Side-chain recognition between a minibinder and an ASCH domain-containing protein

The target is an ASCH domain-containing protein, with this sequence: MWPRIGGLRTLALGNPGEMRANLNALVLAGVKTATAGLLTDEYATENEELEHVGERLALVDDHDALLGVVEVTGVEVVRFADVPWEFARAEGEGDRSIEEWREGHRRYWTGVGFPVDDDSQVVCIRFRLVSAGDGGIATGDLGT

Its binding site centres on a helix that presents Ala21, Asn22, Ala25, Leu26, Leu28 and Ala29, followed by Val31 in a loop. Leu67 and Leu129, on strands, extend this largely nonpolar surface. Around it lie more polar features, including Glu18, Asp62, Arg89, the loop through Gly94 and Arg96, and the loop through Asp134.

The starting binder is a helical miniprotein of 68 residues: ETEREKRERRFEEYIRSMDPEELVGLFLFVRDLLKNNGSEHAEQLRILIKFARKELARRGLLDEVIKQ

Predicted structure:
């Protein structure tokens, strides 16, 4: 199961290190408003249910420090071959076509040990960065 | 404080906390995004790279990075 911070599921983007730092920066800048996960390899095997609209997630760095909170605005499960270009644009990661998005994500998921084909089920999560109050959440614990 | 100002403060704090290698990587990543496909998010990306550049300069790392 994924970690919880203050009762919120964590959103840990991409691989730790430079990739995660880049993706987190895009979320904090308002450029990245979507993320994709594999239903089987990333949800079911972790015993995690789908997110739901209105759910809040804790955006974290490699040390589980809270960087911000996002609110889920959309949840769809589609075949890998059917992921729409509008979703890929919302991910904000610089893909110039849905074909580039597929190539990059196939490479990413293969690289972490999750083979992908056209029928693999992709959880497409849309979200927005929430205007959190300042102060006591800078260290990654929403519940303190 | 506006929503834009809150967002900018939050990612400025994030940038200041980054390891030097991550910060260099971020600068190069955003520079490439702006070169390849910038119109949809160009305003946000220009703000992001502005803060990353400023922090690299503060750390004395900017000259080395812009050679790349």
């Amino acid at each position: 199961m994924w970690p919880r911070i203050g009762g919120l599921r964590t959103l840990a983007l991409g691989n730790p290190g430079e990739m995660r730092a880049n993706l987190n920066a895009l979320v904090l800048a308002g450029v990245k408003t979507a993320t994709a996960g594999l239903l089987t390899d990333e949800y079911a095997t972790e015993n995690e249910e789908l997110e739901h609209v209105g759910e809040r997630l804790a955006l974290v760095d490699d040390h589980d420090a809270l960087l911000g909170v996002v609110e889920v605005t959309g949840v769809e499960v589609v075949r890998f071959a059917d992921v729409p270009w509008e979703f890929a644009r919302a991910e904000g990661e610089g893909d110039r076509s849905i074909e580039e998005w597929r190539e990059g994500h196939r490479r990413y998921w293969t690289g972490v040990g999750f083979p992908v084909d056209d029928d693999s089920q992709v959880v497409c999560i849309r979200f927005r960065l929430v205007s959190a109050g300042d102060g006591g959440i800078a260290t990654g614990d929403l519940g303190t | 404080e506006t929503e834009r100002e809150k967002r900018e403060r939050r990612f400025e704090e994030y940038i200041r906390s980054m390891d030097p290698e991550e910060l260099v990587g971020l600068f190069l990543f955003v520079r490439d995004l702006l070169k390849n496909n910038g119109s949809e998010h160009a305003e946000q990306l220009r703000i992001l790279i502005k803060f990353a550049r400023k922090e690299l300069a503060r750390r004395g790392l900017l000259d080395e990075v812009i050679k790349q």

Structures and outcomes alike are computed here, and nothing said about binding has been measured. The binder's first helix lays Arg10, Phe11 and Tyr14 against target Leu28, and its second sets Leu26 and Phe29 against target Asn22. Binder His41, in a loop, and Leu45, in the third helix, meet target Val31. Each candidate is made from the reference, the best design so far, and compared with it.

The first candidate carries N36K, in the binder's second helix, and its predicted affinity is essentially unchanged. Asn36 only grazes target Arg96, and the longer lysine only grazes target Gly94 and Arg96. Neither makes a substantial contact, and the starting design remains the reference.

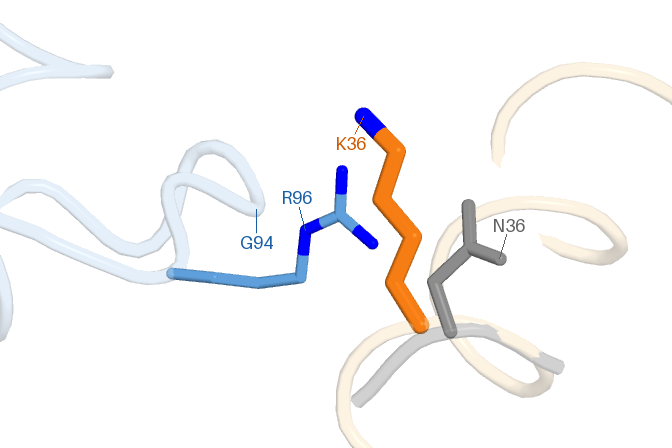
N36K beside target Gly94 and Arg96, with the old side chain in gray, the new one in orange and target residues in blue. These views use one predicted model apiece and draw its polar contacts as dashes; a bond that most other predictions lack is treated as absent in the text.

G25Y, also in the second helix, ranks worse. The glycine scarcely reaches target Glu18 and Asn22, whereas the tyrosine rests against both, and binder Met18 and Glu22 gain contacts with target Ala21 and Glu18, respectively. These added contacts do not explain the loss. One possibility is that a bulky ring screens polar groups from water without compensating them.

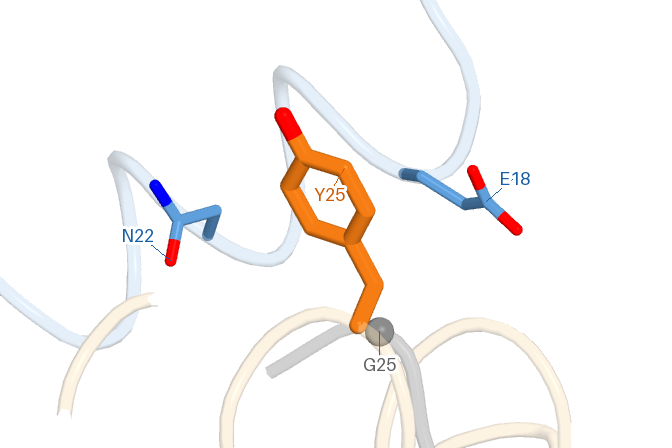
G25Y with target Glu18 and Asn22.

Combining F11W, H41R and L45V gives a far lower predicted affinity. The tryptophan keeps the phenylalanine's contact with target Leu28 and adds Ala29. Arg41 and Val45 both stay on target Val31, and the arginine adds a hydrogen bond to its backbone. The contacts offer no clear cause. The altered volumes may fit poorly, but no single substitution can be blamed.

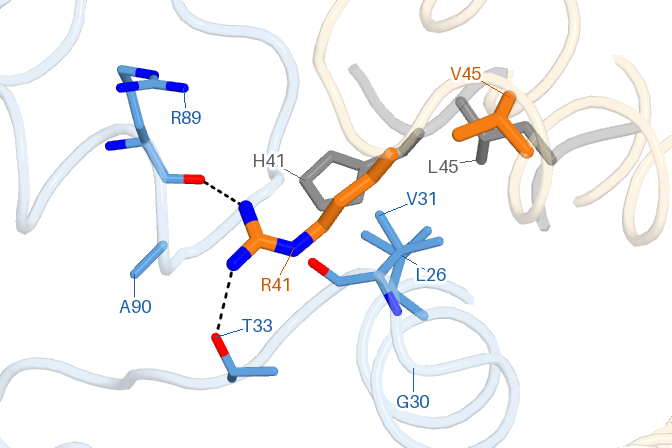
H41R and L45V around target Val31, with Leu26 and Arg89 among the neighbouring target residues.

The candidate with Q44H, in the third helix, is inferior by the score. Glutamine and histidine both make only marginal contact with target Ala29 and Val31, so the contacts leave the difference unexplained.

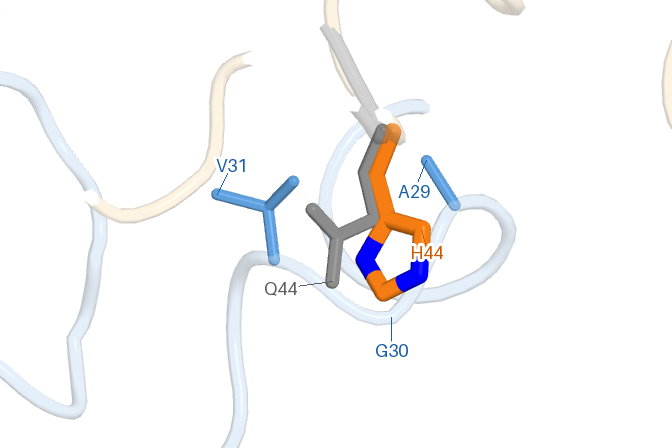
Q44H near target Ala29, Gly30 and Val31.

R10F, L26M and H41V together rank far worse. Binder position 10 leaves target Leu28 for Ala132 and Gly133, and Met26 only brushes target Asn22 and Ala25, where the leucine sat firmly. Val41 retains the contact with target Val31. Elsewhere, binder Gln44 gains target Ala29 and Tyr14 loses target Asn24. A looser hold on the central helix at two points is a plausible cause, although the three effects cannot be separated.

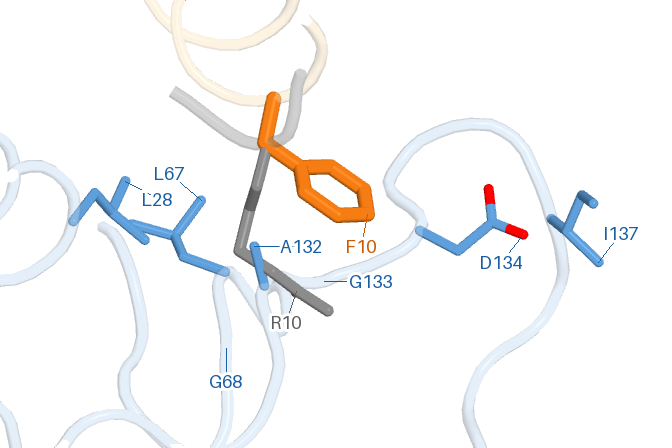
R10F with target residues including Leu28, Leu67, Ala132 and Gly133.

With E13W, I15V and H41N, predicted affinity is higher. Glu13, in the first helix, has no stable partner, whereas the tryptophan reaches target Leu67. Position 15 stays out of contact, and Asn41 takes the histidine's place on target Val31. Binder Arg10 and Asn37 gain hydrogen bonds to the backbones of target Leu28 and Gly94, respectively, while Phe11 loses target Leu28 and Tyr14 loses target Asn24. Covering a leucine with an indole ring may help, but the gain belongs to the set. All three substitutions pass into the new reference.

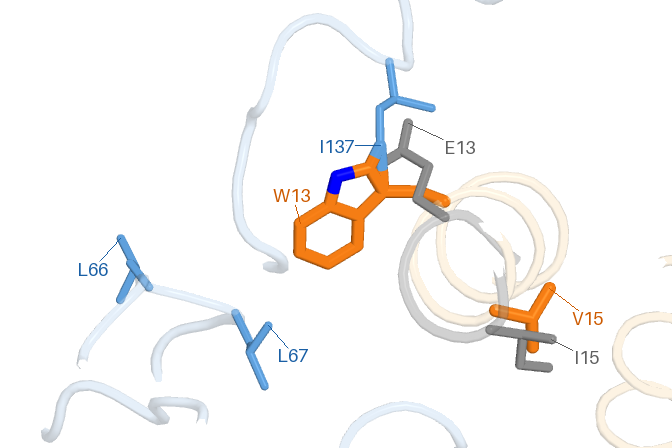
E13W and I15V with target Leu66, Leu67 and Ile137.

A candidate bearing E1Q, E22V and L26A is far inferior by the score. Position 1 is away from the target in either form. Val22 withdraws from target Ala21, and Ala26 keeps only a trace of contact with Asn22 and none with Ala25. Binder Asn37 also loses its hydrogen bond, and new contacts from Arg7, Tyr14 and Leu33 do not make up the deficit. Both candidates that replace binder Leu26 thus fare badly, which suggests that its branched side chain suits the surface over target Ala25, though neither isolates it.

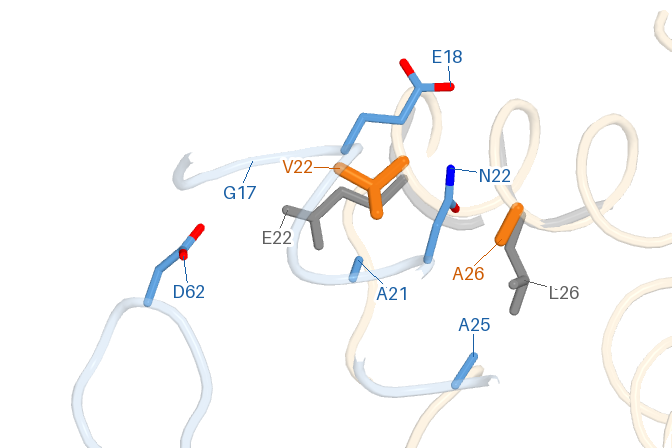
E22V and L26A opposite target Ala21, Asn22, Ala25 and Asp62.

F11L, alone in the first helix, ranks better. In the reference, Phe11 lies against target Ala29 only, while leucine engages both Leu28 and Ala29. Binder Arg7 and Leu48 also close onto target Ala29. A smaller aliphatic side chain probably lets the helices nest more closely around this alanine than an aromatic ring does. The candidate becomes the reference.

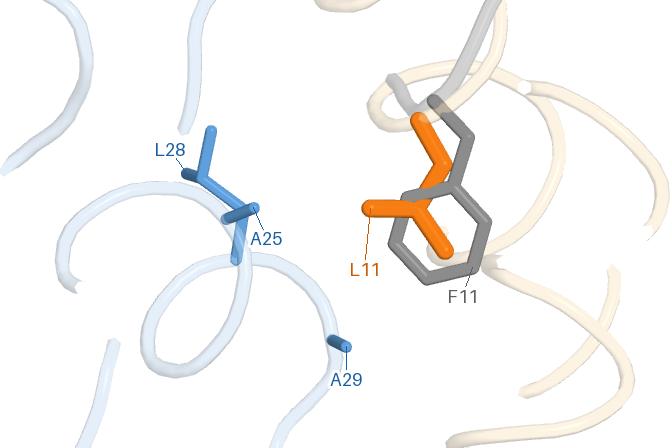
F11L with target Ala25, Leu28 and Ala29.

N36K, made in this new background, leaves the ranking about where it was. Lysine again skims target Gly94 and Arg96, where asparagine skims only Arg96. An added contact between binder Leu33 and target Leu26 brings no evident benefit, and the substitution is not kept.

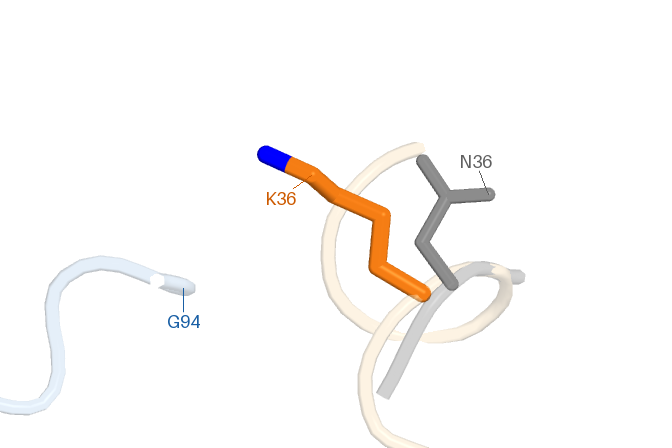
N36K near target Gly94.

Predicted affinity is lower for R9I, E40V and N41L together. Two salt bridges disappear, one from binder Arg9 to target Asp134 and one from binder Glu40 to target Arg89, and neither nonpolar replacement finds a partner. Leu41 stays on target Val31, while binder Asn37 slips off Gly94. The likely inference is that the charged rim of the site is better served by complementary charges than by added hydrophobic surface, although the share of each substitution is unknown.

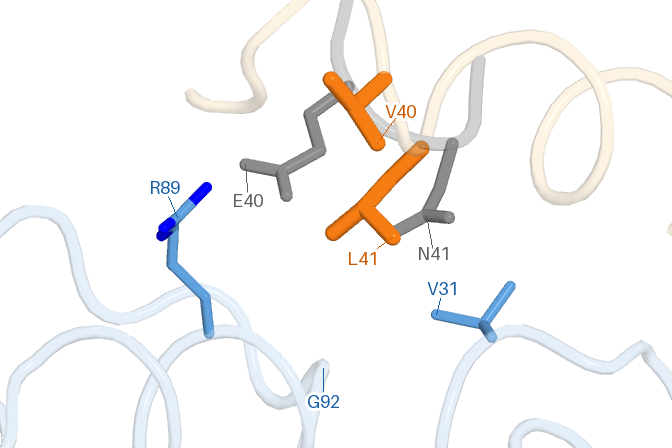
N41L and E40V with target Val31, Arg89 and Gly92.

E1M, E22N and Q44N yield a candidate about level with the reference, which stays in place. Position 1 still touches nothing on the target. Asn22 preserves the contact with target Ala21 and removes a negative charge near Asp62. Asn44 trades the glutamine's contact with target Val31 for contact with Ala29 and a hydrogen bond to its backbone. Both changes look chemically favourable, yet the set shows no net advantage.

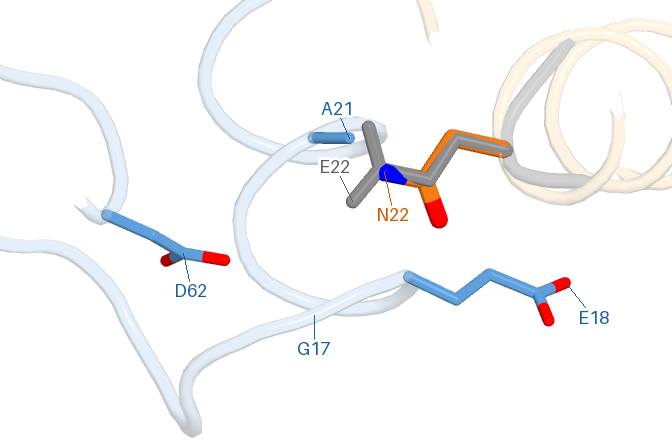
E22N with target Gly17, Glu18, Ala21 and Asp62.

The combination of W13K, N41H and I47Q ranks about the same and is not adopted. In the reference, Trp13 spreads over target Leu67, Gly133, Asp134 and Gly135, and lysine gives up all of this. His41 meets target Val31 as the asparagine does, and position 47 remains outside the interface. The tryptophan's broad contact therefore seems less important than it looks, unless the other substitutions offset its loss.

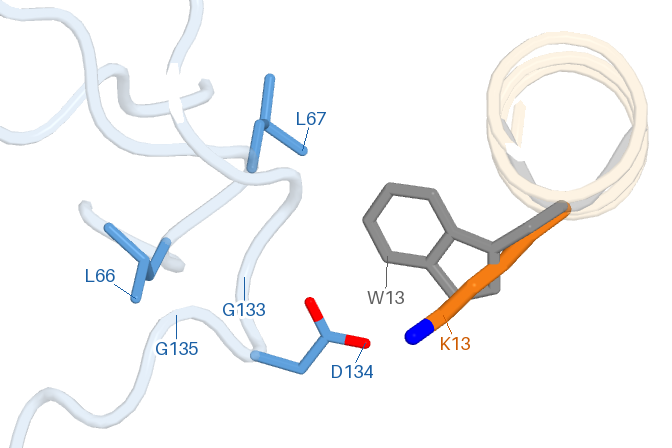
W13K with target Leu66, Leu67 and the loop from Gly133 to Gly135.

G38D, in the loop after the second helix, makes no appreciable difference to predicted affinity. Neither glycine nor aspartate holds a contact with the target. Binder Asn37 loses its contact with target Gly94 at no apparent cost, and the reference stands.

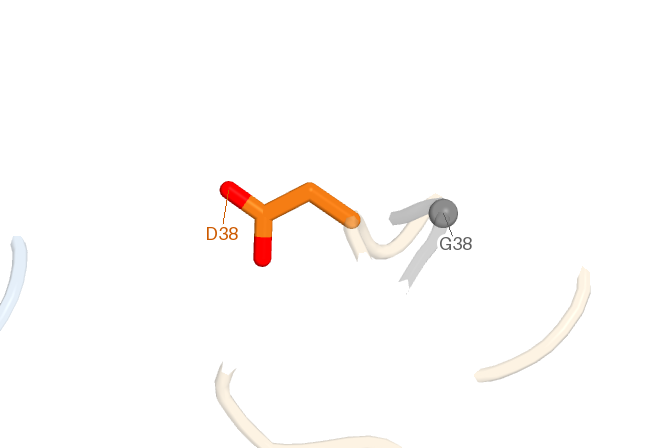
G38D, with no target residue near enough to be drawn.

A candidate with R9A, W13K and M18L is comparable by the score, leaving the reference as it is. The salt bridge to target Asp134 and the tryptophan's contacts are lost, while position 18 still only brushes target Ala21. Binder Arg10 moves its hydrogen bond from the backbone of target Leu28 to that of Val130, among other small shifts. Since Arg9 is dispensable here, the earlier loss with R9I, E40V and N41L may owe more to the two loop positions.

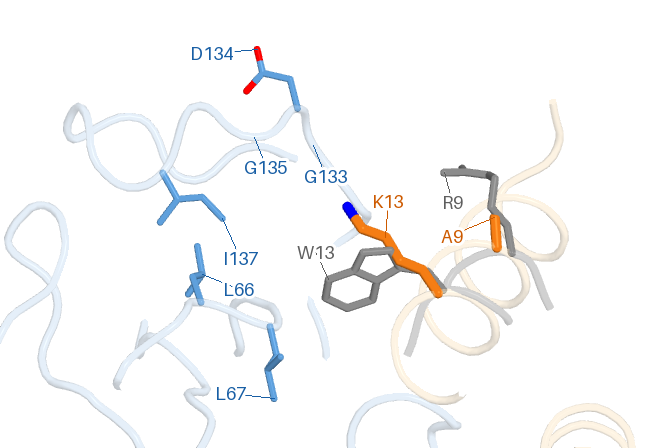
W13K and R9A with target residues including Leu67, Gly133, Asp134 and Gly135.

R4A, W13K and E22D together leave predicted affinity about the same, and none is retained. Position 4 has no lasting contact before or after, and Asp22 keeps the contact with target Ala21 without the glutamate's close approach to Asp62. Lys13 again forfeits the tryptophan's contacts. Binder Arg10 switches to the backbone of target Val130, Glu3 gains a hydrogen bond to target Ser131, and Tyr14 regains target Asn24, adjustments that may compensate.

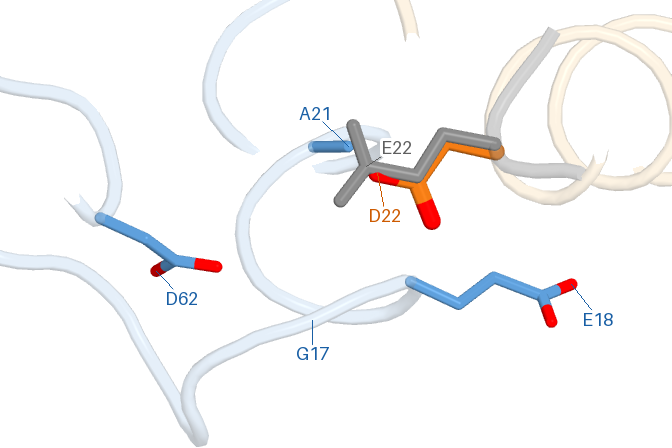
E22D with target Gly17, Glu18, Ala21 and Asp62.

Y14H, in the first helix, ranks worse. Tyrosine lies across target Ala25, Leu28 and Leu67 and forms a hydrogen bond to the backbone of Ala21. Histidine keeps only Ala25 and Leu28. Binder Arg10 also loses its hydrogen bond to target Leu28 and its contacts with Leu129 and Ala132, although Glu3 gains target Ser131. The shorter, more polar ring apparently cannot both cover the nonpolar patch and reach the backbone.

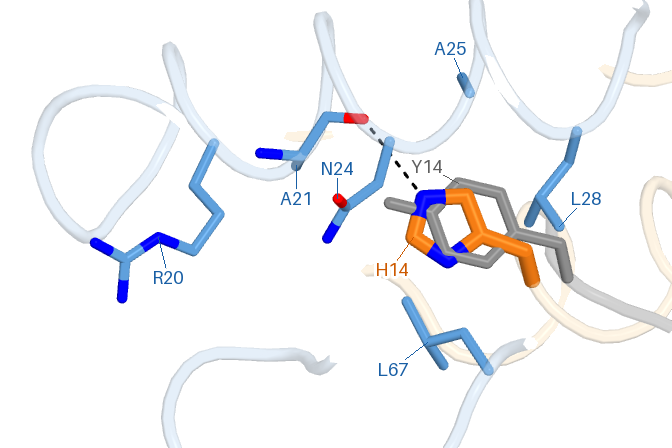
Y14H among target Arg20, Ala21, Asn24, Ala25, Leu28 and Leu67.

With G25S, the candidate is on a par with the reference and does not replace it. Where glycine hardly meets the target, serine rests against Glu18 and forms a hydrogen bond to Asn22, as does the backbone of binder Leu26. Such bonds may merely replace bonds to water. Set beside the tyrosine tried here, the result suggests room for a small side chain but not a bulky one.

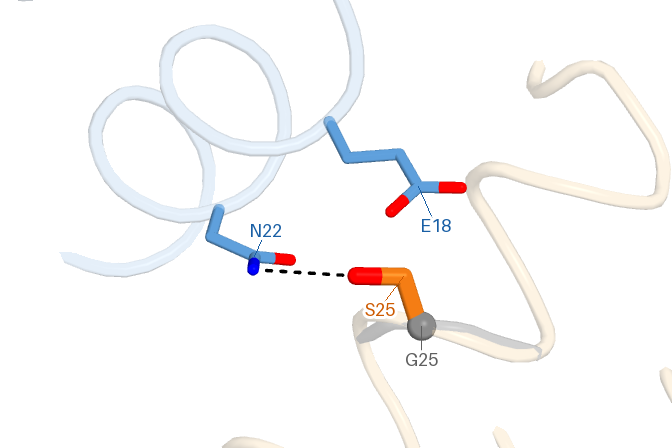
G25S with target Glu18 and Asn22.

The best design overall is the reference established by F11L, which also carries E13W, I15V and H41N. It ranks far better than the starting design, and its interface is predicted with confidence. Its sequence is: ETEREKRERRLEWYVRSMDPEELVGLFLFVRDLLKNNGSENAEQLRILIKFARKELARRGLLDEVIKQ

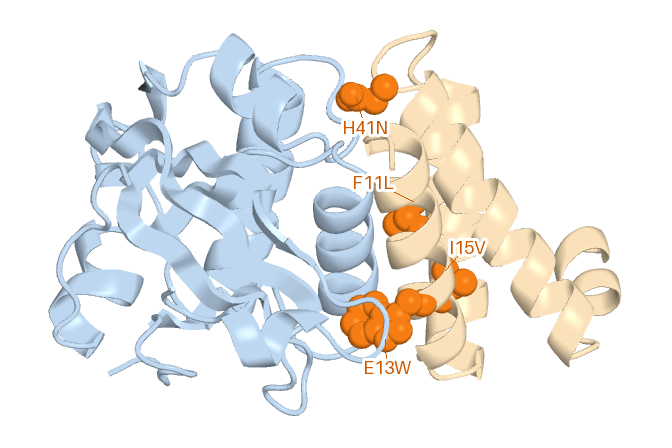
The final complex, with the target in pale blue, the binder in pale orange and the side chains that differ from the start as orange spheres.

The predictions favor a binder that fits closely along the target helix from Ala21 to Ala29. The clearest preferences, each shown by a single substitution, are leucine over phenylalanine at binder position 11, against target Leu28 and Ala29, and tyrosine over histidine at 14, where one side chain supplies both nonpolar cover and a hydrogen bond to the backbone. Combined substitutions suggest, less firmly, keeping binder Leu26 over target Ala25, Arg10 on target Leu28, Leu45 on target Val31, and Glu40 paired with target Arg89. Asparagine or histidine serves at binder position 41. Trp13 belongs to the best design but appears replaceable, and position 22 accepts glutamate, aspartate or asparagine.

The predictions disfavor a bulky ring at binder position 25, histidine at 44, and combinations that loosen the central contacts or replace the charged rim contacts with nonpolar side chains. Extra contacts at the polar edge bring little, and on this target a well-sized side chain at the centre appears to count for more.